Designing a minibinder against the chaperone Skp

The target is Skp from Flavobacteriaceae, a chaperone for outer membrane proteins; the sequence used may represent one domain. The site runs along its helices, where aliphatic and aromatic side chains lie among charged residues and glutamines.

Target sequence: MRFYLIGIIALATSFQMFAQTSKVGTIDVDYILSKMPDLTNVKSGVEAYGKELDTELGQKIAKYDSLIAKYQEMESTYGDAIKKTKQNEIIALEGEMQQFRQNSVTLIQLKQNELMQPLYQKVGVALEAVAQEQGYTQVLTSNATVAYLDPKFDLTIAVMQKLGLPTEE

Starting minibinder, 83 residues: SMSKAALIQAMIAAAKDGDGVAFFQLYDAYMDAINAEEDADSDDSDDEEFRKRIFQDGRRDGDGFFTKALKLYEKAQKIAAAQ

Structure prediction before any mutation:
Amino acid sequence: MRFYLIGIIALATSFQMFAQTSKVGTIDVDYILSKMPDLTNVKSGVEAYGKELDTELGQKIAKYDSLIAKYQEMESTYGDAIKKTKQNEIIALEGEMQQFRQNSVTLIQLKQNELMQPLYQKVGVALEAVAQEQGYTQVLTSNATVAYLDPKFDLTIAVMQKLGLPTEE
Amino acid sequence: SMSKAALIQAMIAAAKDGDGVAFFQLYDAYMDAINAEEDADSDDSDDEEFRKRIFQDGRRDGDGFFTKALKLYEKAQKIAAAQ
Repeated sequence: MRFYLIGIIALATSFQMFAQTSKVGTIDVDYILSKMPDLTNVKSGVEAYGKELDTELGQKIAKYDSLIAKYQEMESTYGDAIKKTKQNEIIALEGEMQQFRQNSVTLIQLKQNELMQPLYQKVGVALEAVAQEQGYTQVLTSNATVAYLDPKFDLTIAVMQKLGLPTEE
Repeated sequence: SMSKAALIQAMIAAAKDGDGVAFFQLYDAYMDAINAEEDADSDDSDDEEFRKRIFQDGRRDGDGFFTKALKLYEKAQKIAAAQ
């Protein structure tokens, strides 16, 4: 009788220790990123890259305008075959410009992703430190899939404080 | 063929998702919708000059095509965050 009672108590206490090892929190990463001064450098870098792409597109537009202006000037002197050749040259450049715009959209996204990586790393390091200090085992990103969060288990402010960010307003 | 209002809402949704490729594709469609509406309101004799002007506005104004699209993308992200 006494031995199985001691075993039941030991099992119960062991079960309680397993049940008490999980602590789940939440974090709003997008809010933290929006408050980081580094985000201004990302926006400026993406804008500067967009201007580089605008300069390159501008060179193609200048060539296009030159071909159009020459076509309008010389069209009355062209026979039908030459007219079609010049029209096809203009159409080909239009296609190059369209392809450049589509390719450049992808390049802009890649540039933004590249410039954002250091910010994500800073947040990740700060999150790890706060989670370990406060004993969290999992931290979920606050988004539409989180139906309920308890403010006592939200790490957003603590992570911002670790990063040295303003936590008011 | 989407309406201008539907295109604006789709652009905001793409910006909320961080999908810049979808946003820029929708921006091109939005610019086409504006051009079609202005063509419907303008004199027939001015259509070619109007189309050249719109092409110039997209590529040759002081802001440039990509710079203007990036500014609109940031604005759309702010609108999505406010909703």

Every structure and binding outcome here is computed, and none is measured. Each round makes substitutions in the parent, meaning the best binder so far, and is judged against it.

Round 1 makes F65R. Binder F65, in helix 4, rests against target L57 and R101, with a backbone hydrogen bond to target D54. Against the parent, the predicted outcome is a loss. The variant has no reliable placement, but arginine plausibly suits neither the nonpolar leucine nor the positive R101.

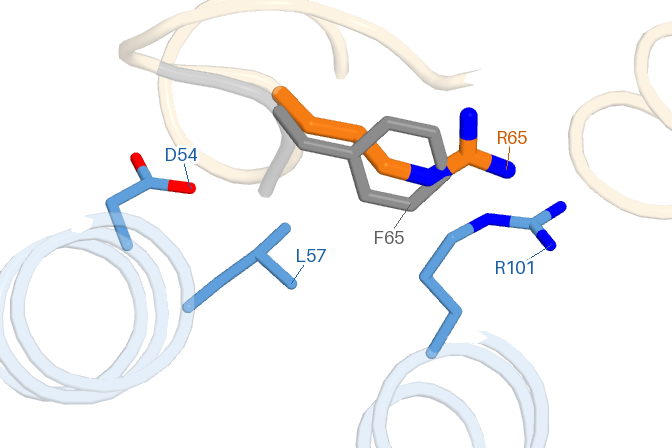
F65R is shown beside target D54, L57 and R101, with the old side chain gray, the new one orange and target residues blue. Only one of the repeated predictions is pictured each time, with dashes for its possible hydrogen bonds; the discussion ignores those that don't recur across predictions.

Round 2 combines F24S, G62P and T67Q. Binder F24, in helix 2, touches target V105, loop residue G62 has no consistent partner, and T67 in helix 4 hydrogen-bonds to target D54. The expected effect is weaker binding. The model cannot settle on a bound arrangement. Lost packing, a constrained loop or disturbed hydrogen bonds could each be responsible.

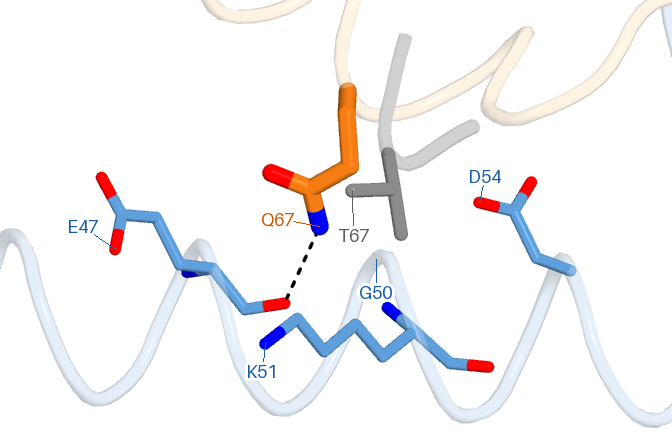
T67Q is shown with target E47, G50, K51 and D54.

Round 3 tries F65L, again replacing the ring that lies against target L57 and R101. In a word, the prediction is worse. The pose is again uncertain. Since leucine is hydrophobic and uncharged, I suspect this position needs the size or flat face of phenylalanine.

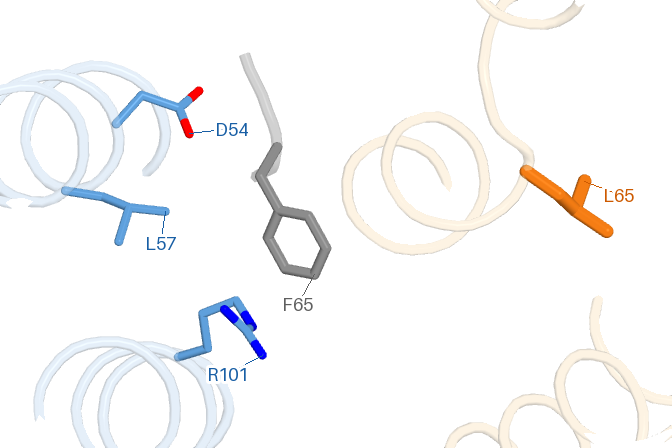
F65L is overlaid on the earlier design's pose, beside target D54, L57 and R101.

Round 4 makes G20H in helix 2, where the glycine only grazes target V105 and Q109. Relative to the parent, the computed outcome is a large gain, and H20 is carried forward. The histidine packs against target I108, Q109 and Q112, with backbone and side-chain hydrogen bonding to Q109. It probably fills space that glycine leaves empty.

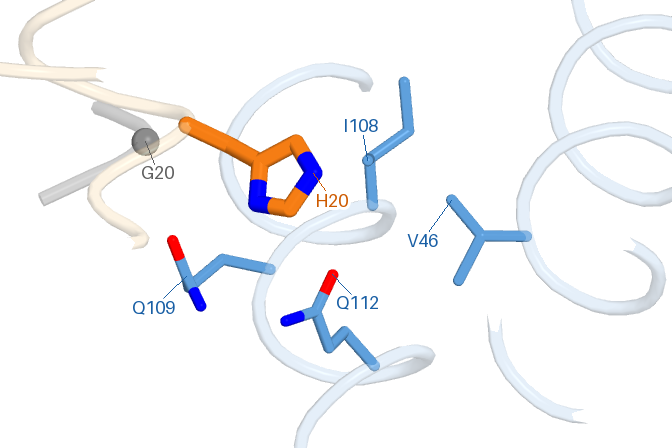
G20H is shown with target V46, I108, Q109 and Q112.

Round 5 makes R60F in helix 3, where the arginine has no persistent target contact. Binding is predicted to become much weaker. The new ring meets target Y64, E94, M97 and Q98, while binder H20 loses its packing against target Q112. The binder may shift to accommodate the ring, though the contacts hardly explain so large a drop.

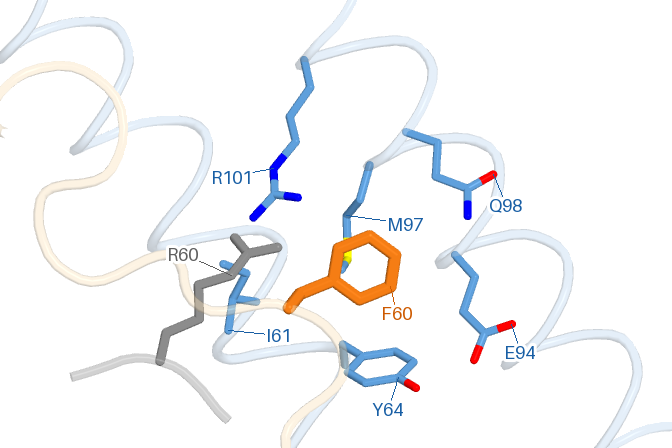
R60F is shown near target Y64, E94, M97 and Q98, with the old binder overlaid on the new pose.

Round 6 combines F50Y and G58H in helix 3 with A69L in helix 4. Binder F50 lies against target Y71, Q87, I90 and I91; the other two have no regular partners. My one-word summary of the prediction is better, and this becomes the parent. Neither Y50 nor H58 holds a contact, L69 brushes target V105, and binder F24 now reaches target R101 and Q102. Helix 2 may sit more snugly, but no single substitution can take the credit.

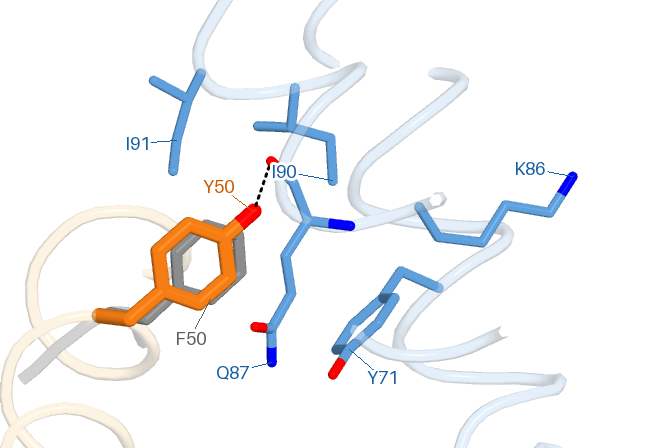
F50Y is shown with target Y71, Q87, I90 and I91.

Round 7 changes helix 4 with F65S, T67I and L69M. Binder F65 covers target L57 and R101, T67 hydrogen-bonds to target D54, and L69 skims target V105. Compared with the parent, the modelled outcome is a large loss. No dependable pose emerges. Removing both the ring and the threonine hydroxyl probably undermines the region around D54, though the effects cannot be separated.

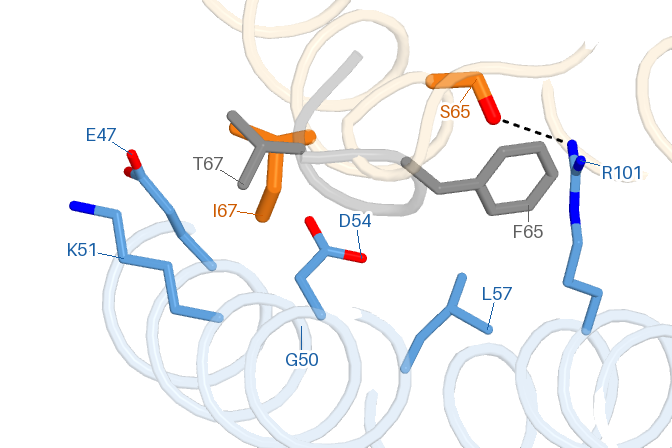
T67I and F65S are shown with target residues including D54, L57 and R101.

Round 8 makes H20L, replacing the histidine that contacts target I108, Q109 and Q112. The predicted effect is stronger binding, and L20 is kept. Leucine packs against target V105 and I108 and retains the backbone hydrogen bond to Q109, although the side-chain bond goes, as does binder G18's backbone bond to Q109. A better match to the aliphatic patch seems to outweigh those polar contacts.

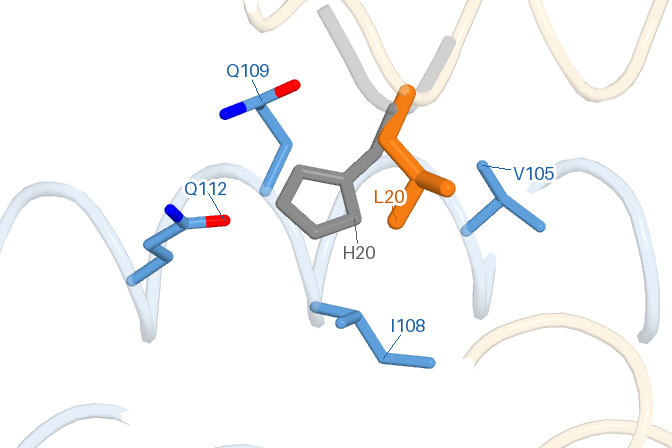
H20L is shown with target V105, I108, Q109 and Q112.

Round 9 combines F24W, D57R and G64Y. Binder F24 sits against target R101, Q102 and V105, D57 in helix 3 has no lasting contact, and loop residue G64 lightly touches target D54. Put briefly, the prediction is much worse. The binder cannot be placed with confidence. All three side chains grow, so crowding is a reasonable guess.

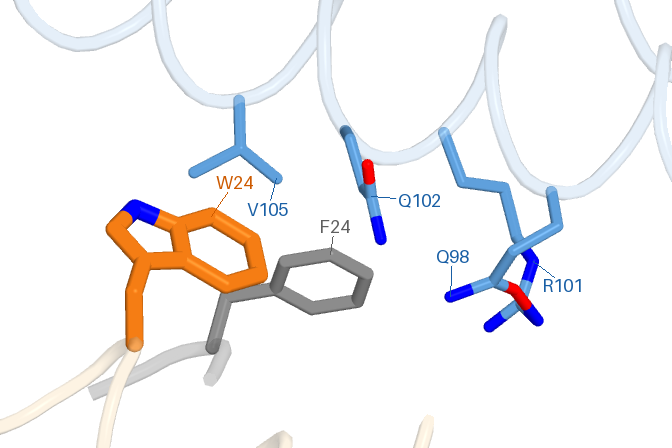
F24W is overlaid on the earlier design's pose, beside target Q98, R101, Q102 and V105.

Round 10 makes Y50F, D57F and D61T. In this parent, Y50 touches target Q87, while binder D57 and loop residue D61 have no stable partners. The predicted outcome against the parent is a gain, and all three are carried forward. F50 recovers target Y71, I90 and I91 alongside Q87, and F57 lies against target Y64, E94 and M97. T61 meets target L57 and R101, hydrogen-bonding to the latter. Binder R53 also gains packing with target E94, and binder H58 a hydrogen bond to target D65. The benefit probably comes from helix 3 and its loop engaging more fully.

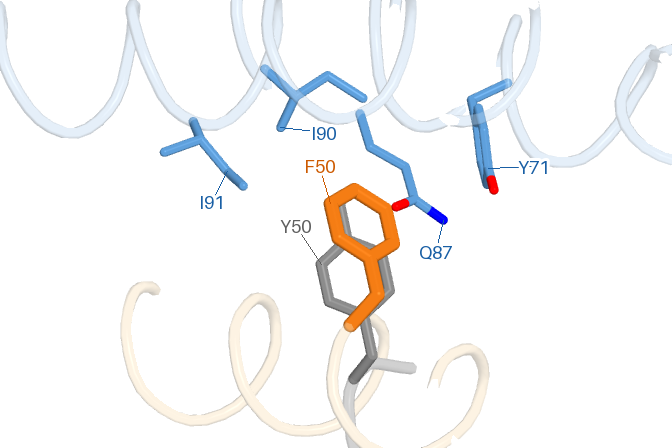
Y50F is shown with target Y71, Q87, I90 and I91.

Round 11 tests F50Y alone, at the ring touching target Y71, Q87, I90 and I91. Binding is expected to be neither stronger nor weaker, so the parent stays. Tyrosine keeps Y71 and Q87 but loses the isoleucines, suggesting that this part of the packing is dispensable.

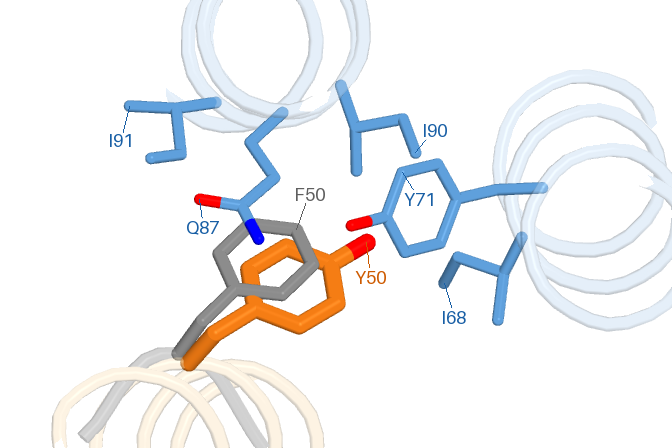
F50Y is shown with target I68, Y71, Q87, I90 and I91.

Round 12 makes G62V in the loop before helix 4, where glycine just reaches target L57 and I61. In short, the prediction is far worse. There is no trustworthy pose to inspect. A branched side chain may not fit so near the target, or the turn may need backbone angles that favor glycine.

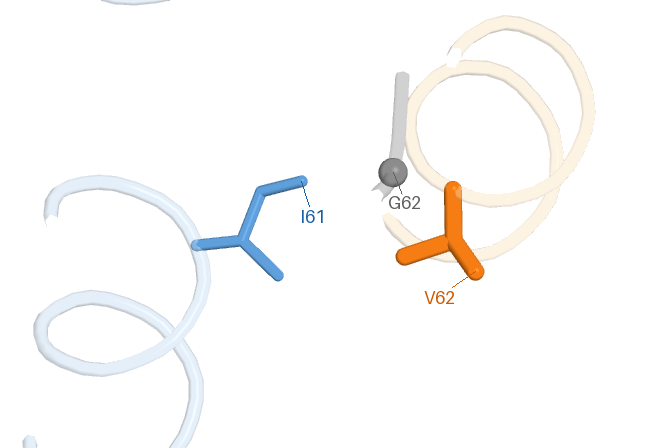
G62V is shown beside target I61.

Round 13 combines L20I, F50V and F66P. Binder L20 packs against target V105 and I108, and F50 against the patch around target Y71. Binder F66, in helix 4, nestles among target G50, L53, D54, L57, F100, R101, S104, V105 and I108. Set against the parent, the computed outcome is a large loss. I20 contacts only target Q109, V50 only target Q87, and P66 only target G50, L53 and D54. The backbone hydrogen bond from position 66 to D54 disappears, consistent with proline's missing amide hydrogen. I suspect F66P most, but all three give up hydrophobic packing.

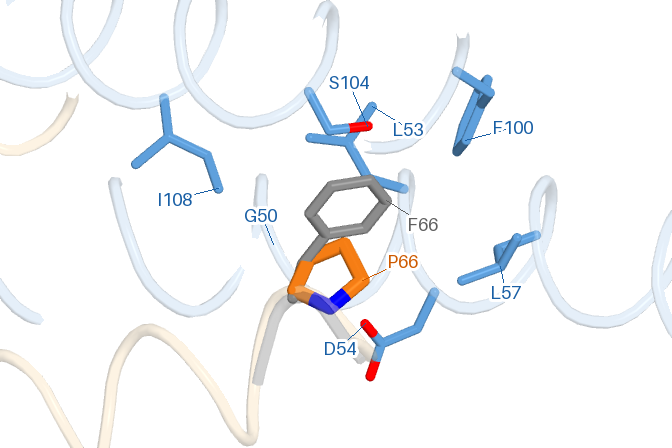
F66P is shown with target G50, L53, D54, L57, F100, S104 and I108.

Round 14 makes D19E, F50Y and L69Y. Binder loop residue D19 grazes target Q109, F50 occupies its patch around target Y71, and L69 brushes target V105. The modelled effect is weaker binding. E19 still only grazes Q109, Y50 keeps just Y71, and Y69 packs against V105. Binder L20 moves from V105 to target Q109 and Q112, while binder R53 and I54 lose packing with target E94 and Y64, respectively. Since F50Y alone is about neutral, the bulkier Y69 may be nudging the binder, though it is not tested separately.

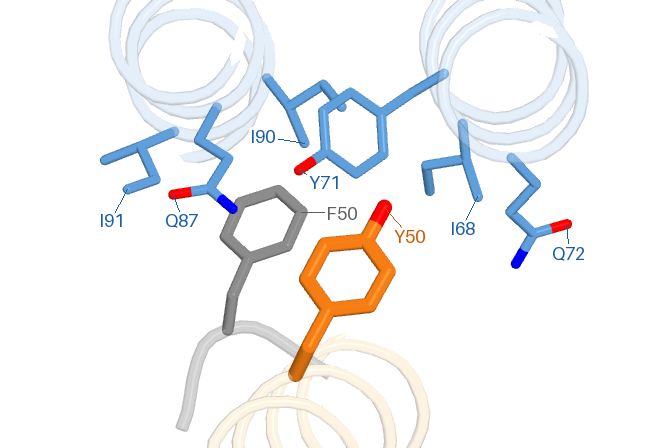
F50Y is shown with target residues including Y71, Q72, Q87 and I91.

Round 15 makes E74Y in helix 4. The glutamate forms a salt bridge with target K43 but also lies near the like-charged target E47. In a word, the prediction is neutral, and E74 stays. Tyrosine packs against both residues, and binder L70 gains contact with E47. New packing and relief of repulsion may roughly repay the lost salt bridge.

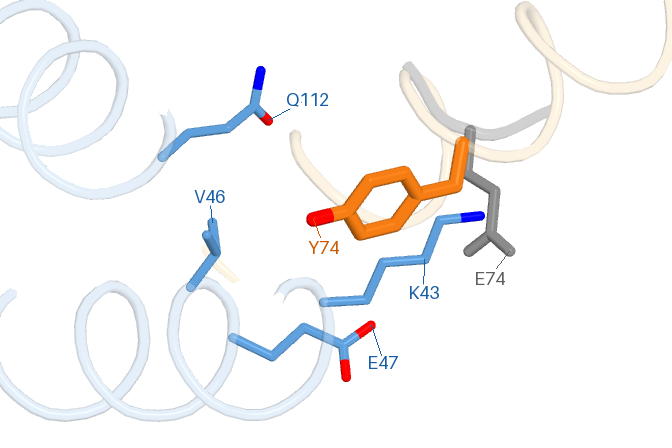
E74Y is shown with target K43, V46, E47 and Q112.

Round 16 makes F57K, replacing the ring against target Y64, E94 and M97. With the parent as reference, the predicted outcome is a loss. Lysine finds no steady partner, binder I54 and H58 both leave target Y64, and H58 loses its hydrogen bond to target D65. The phenylalanine therefore seems to help seat its neighbors in helix 3.

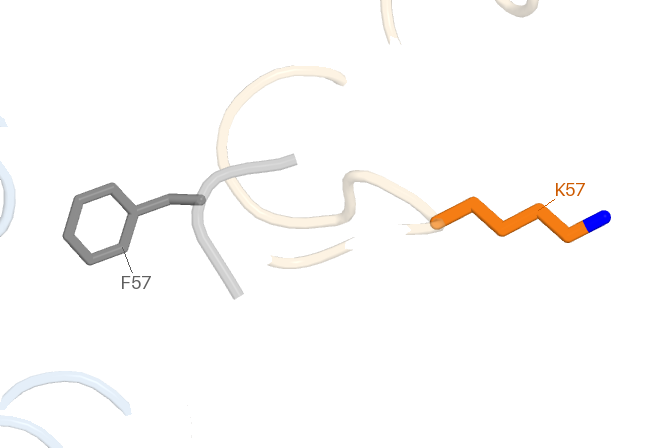
F57K is shown with the old binder overlaid on the new pose and no target residue near enough to draw.

The best design overall is the one from round 10, which differs from the start by G20L, D57F, G58H, D61T and A69L. It ranks far above the start in predicted binding, and its interface is modelled with confidence.

Final sequence: SMSKAALIQAMIAAAKDGDLVAFFQLYDAYMDAINAEEDADSDDSDDEEFRKRIFQFHRRTGDGFFTKLLKLYEKAQKIAAAQ

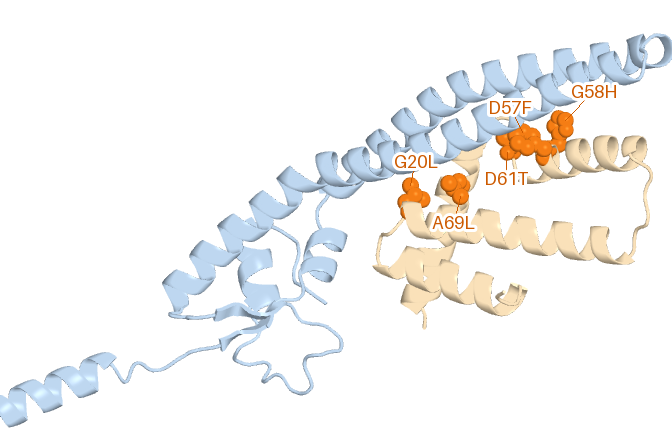
The final complex is shown with the target pale blue, the binder pale orange and side chains that differ from the start as orange spheres.

The predictions favor a binder whose helix 4 presents F65, F66 and T67, all hydrogen-bonding to target D54, with the rings packed around target L57 and R101. On helix 2, they prefer leucine at position 20, against target V105 and I108, with F24 alongside. On helix 3 and its loop, they favor an aromatic ring at position 57, against target Y64 and M97. It is accompanied by hydrogen bonds from binder H58 and T61 to target D65 and R101, whose individual worth is untested. Binder position 50 accepts phenylalanine or tyrosine, and position 74 glutamate or tyrosine.

The predictions argue against arginine or leucine at binder position 65, lysine at 57, phenylalanine at 60 and valine in place of G62. Replacing binder F24, F66 or T67 also looks risky, although that evidence comes only from combined substitutions.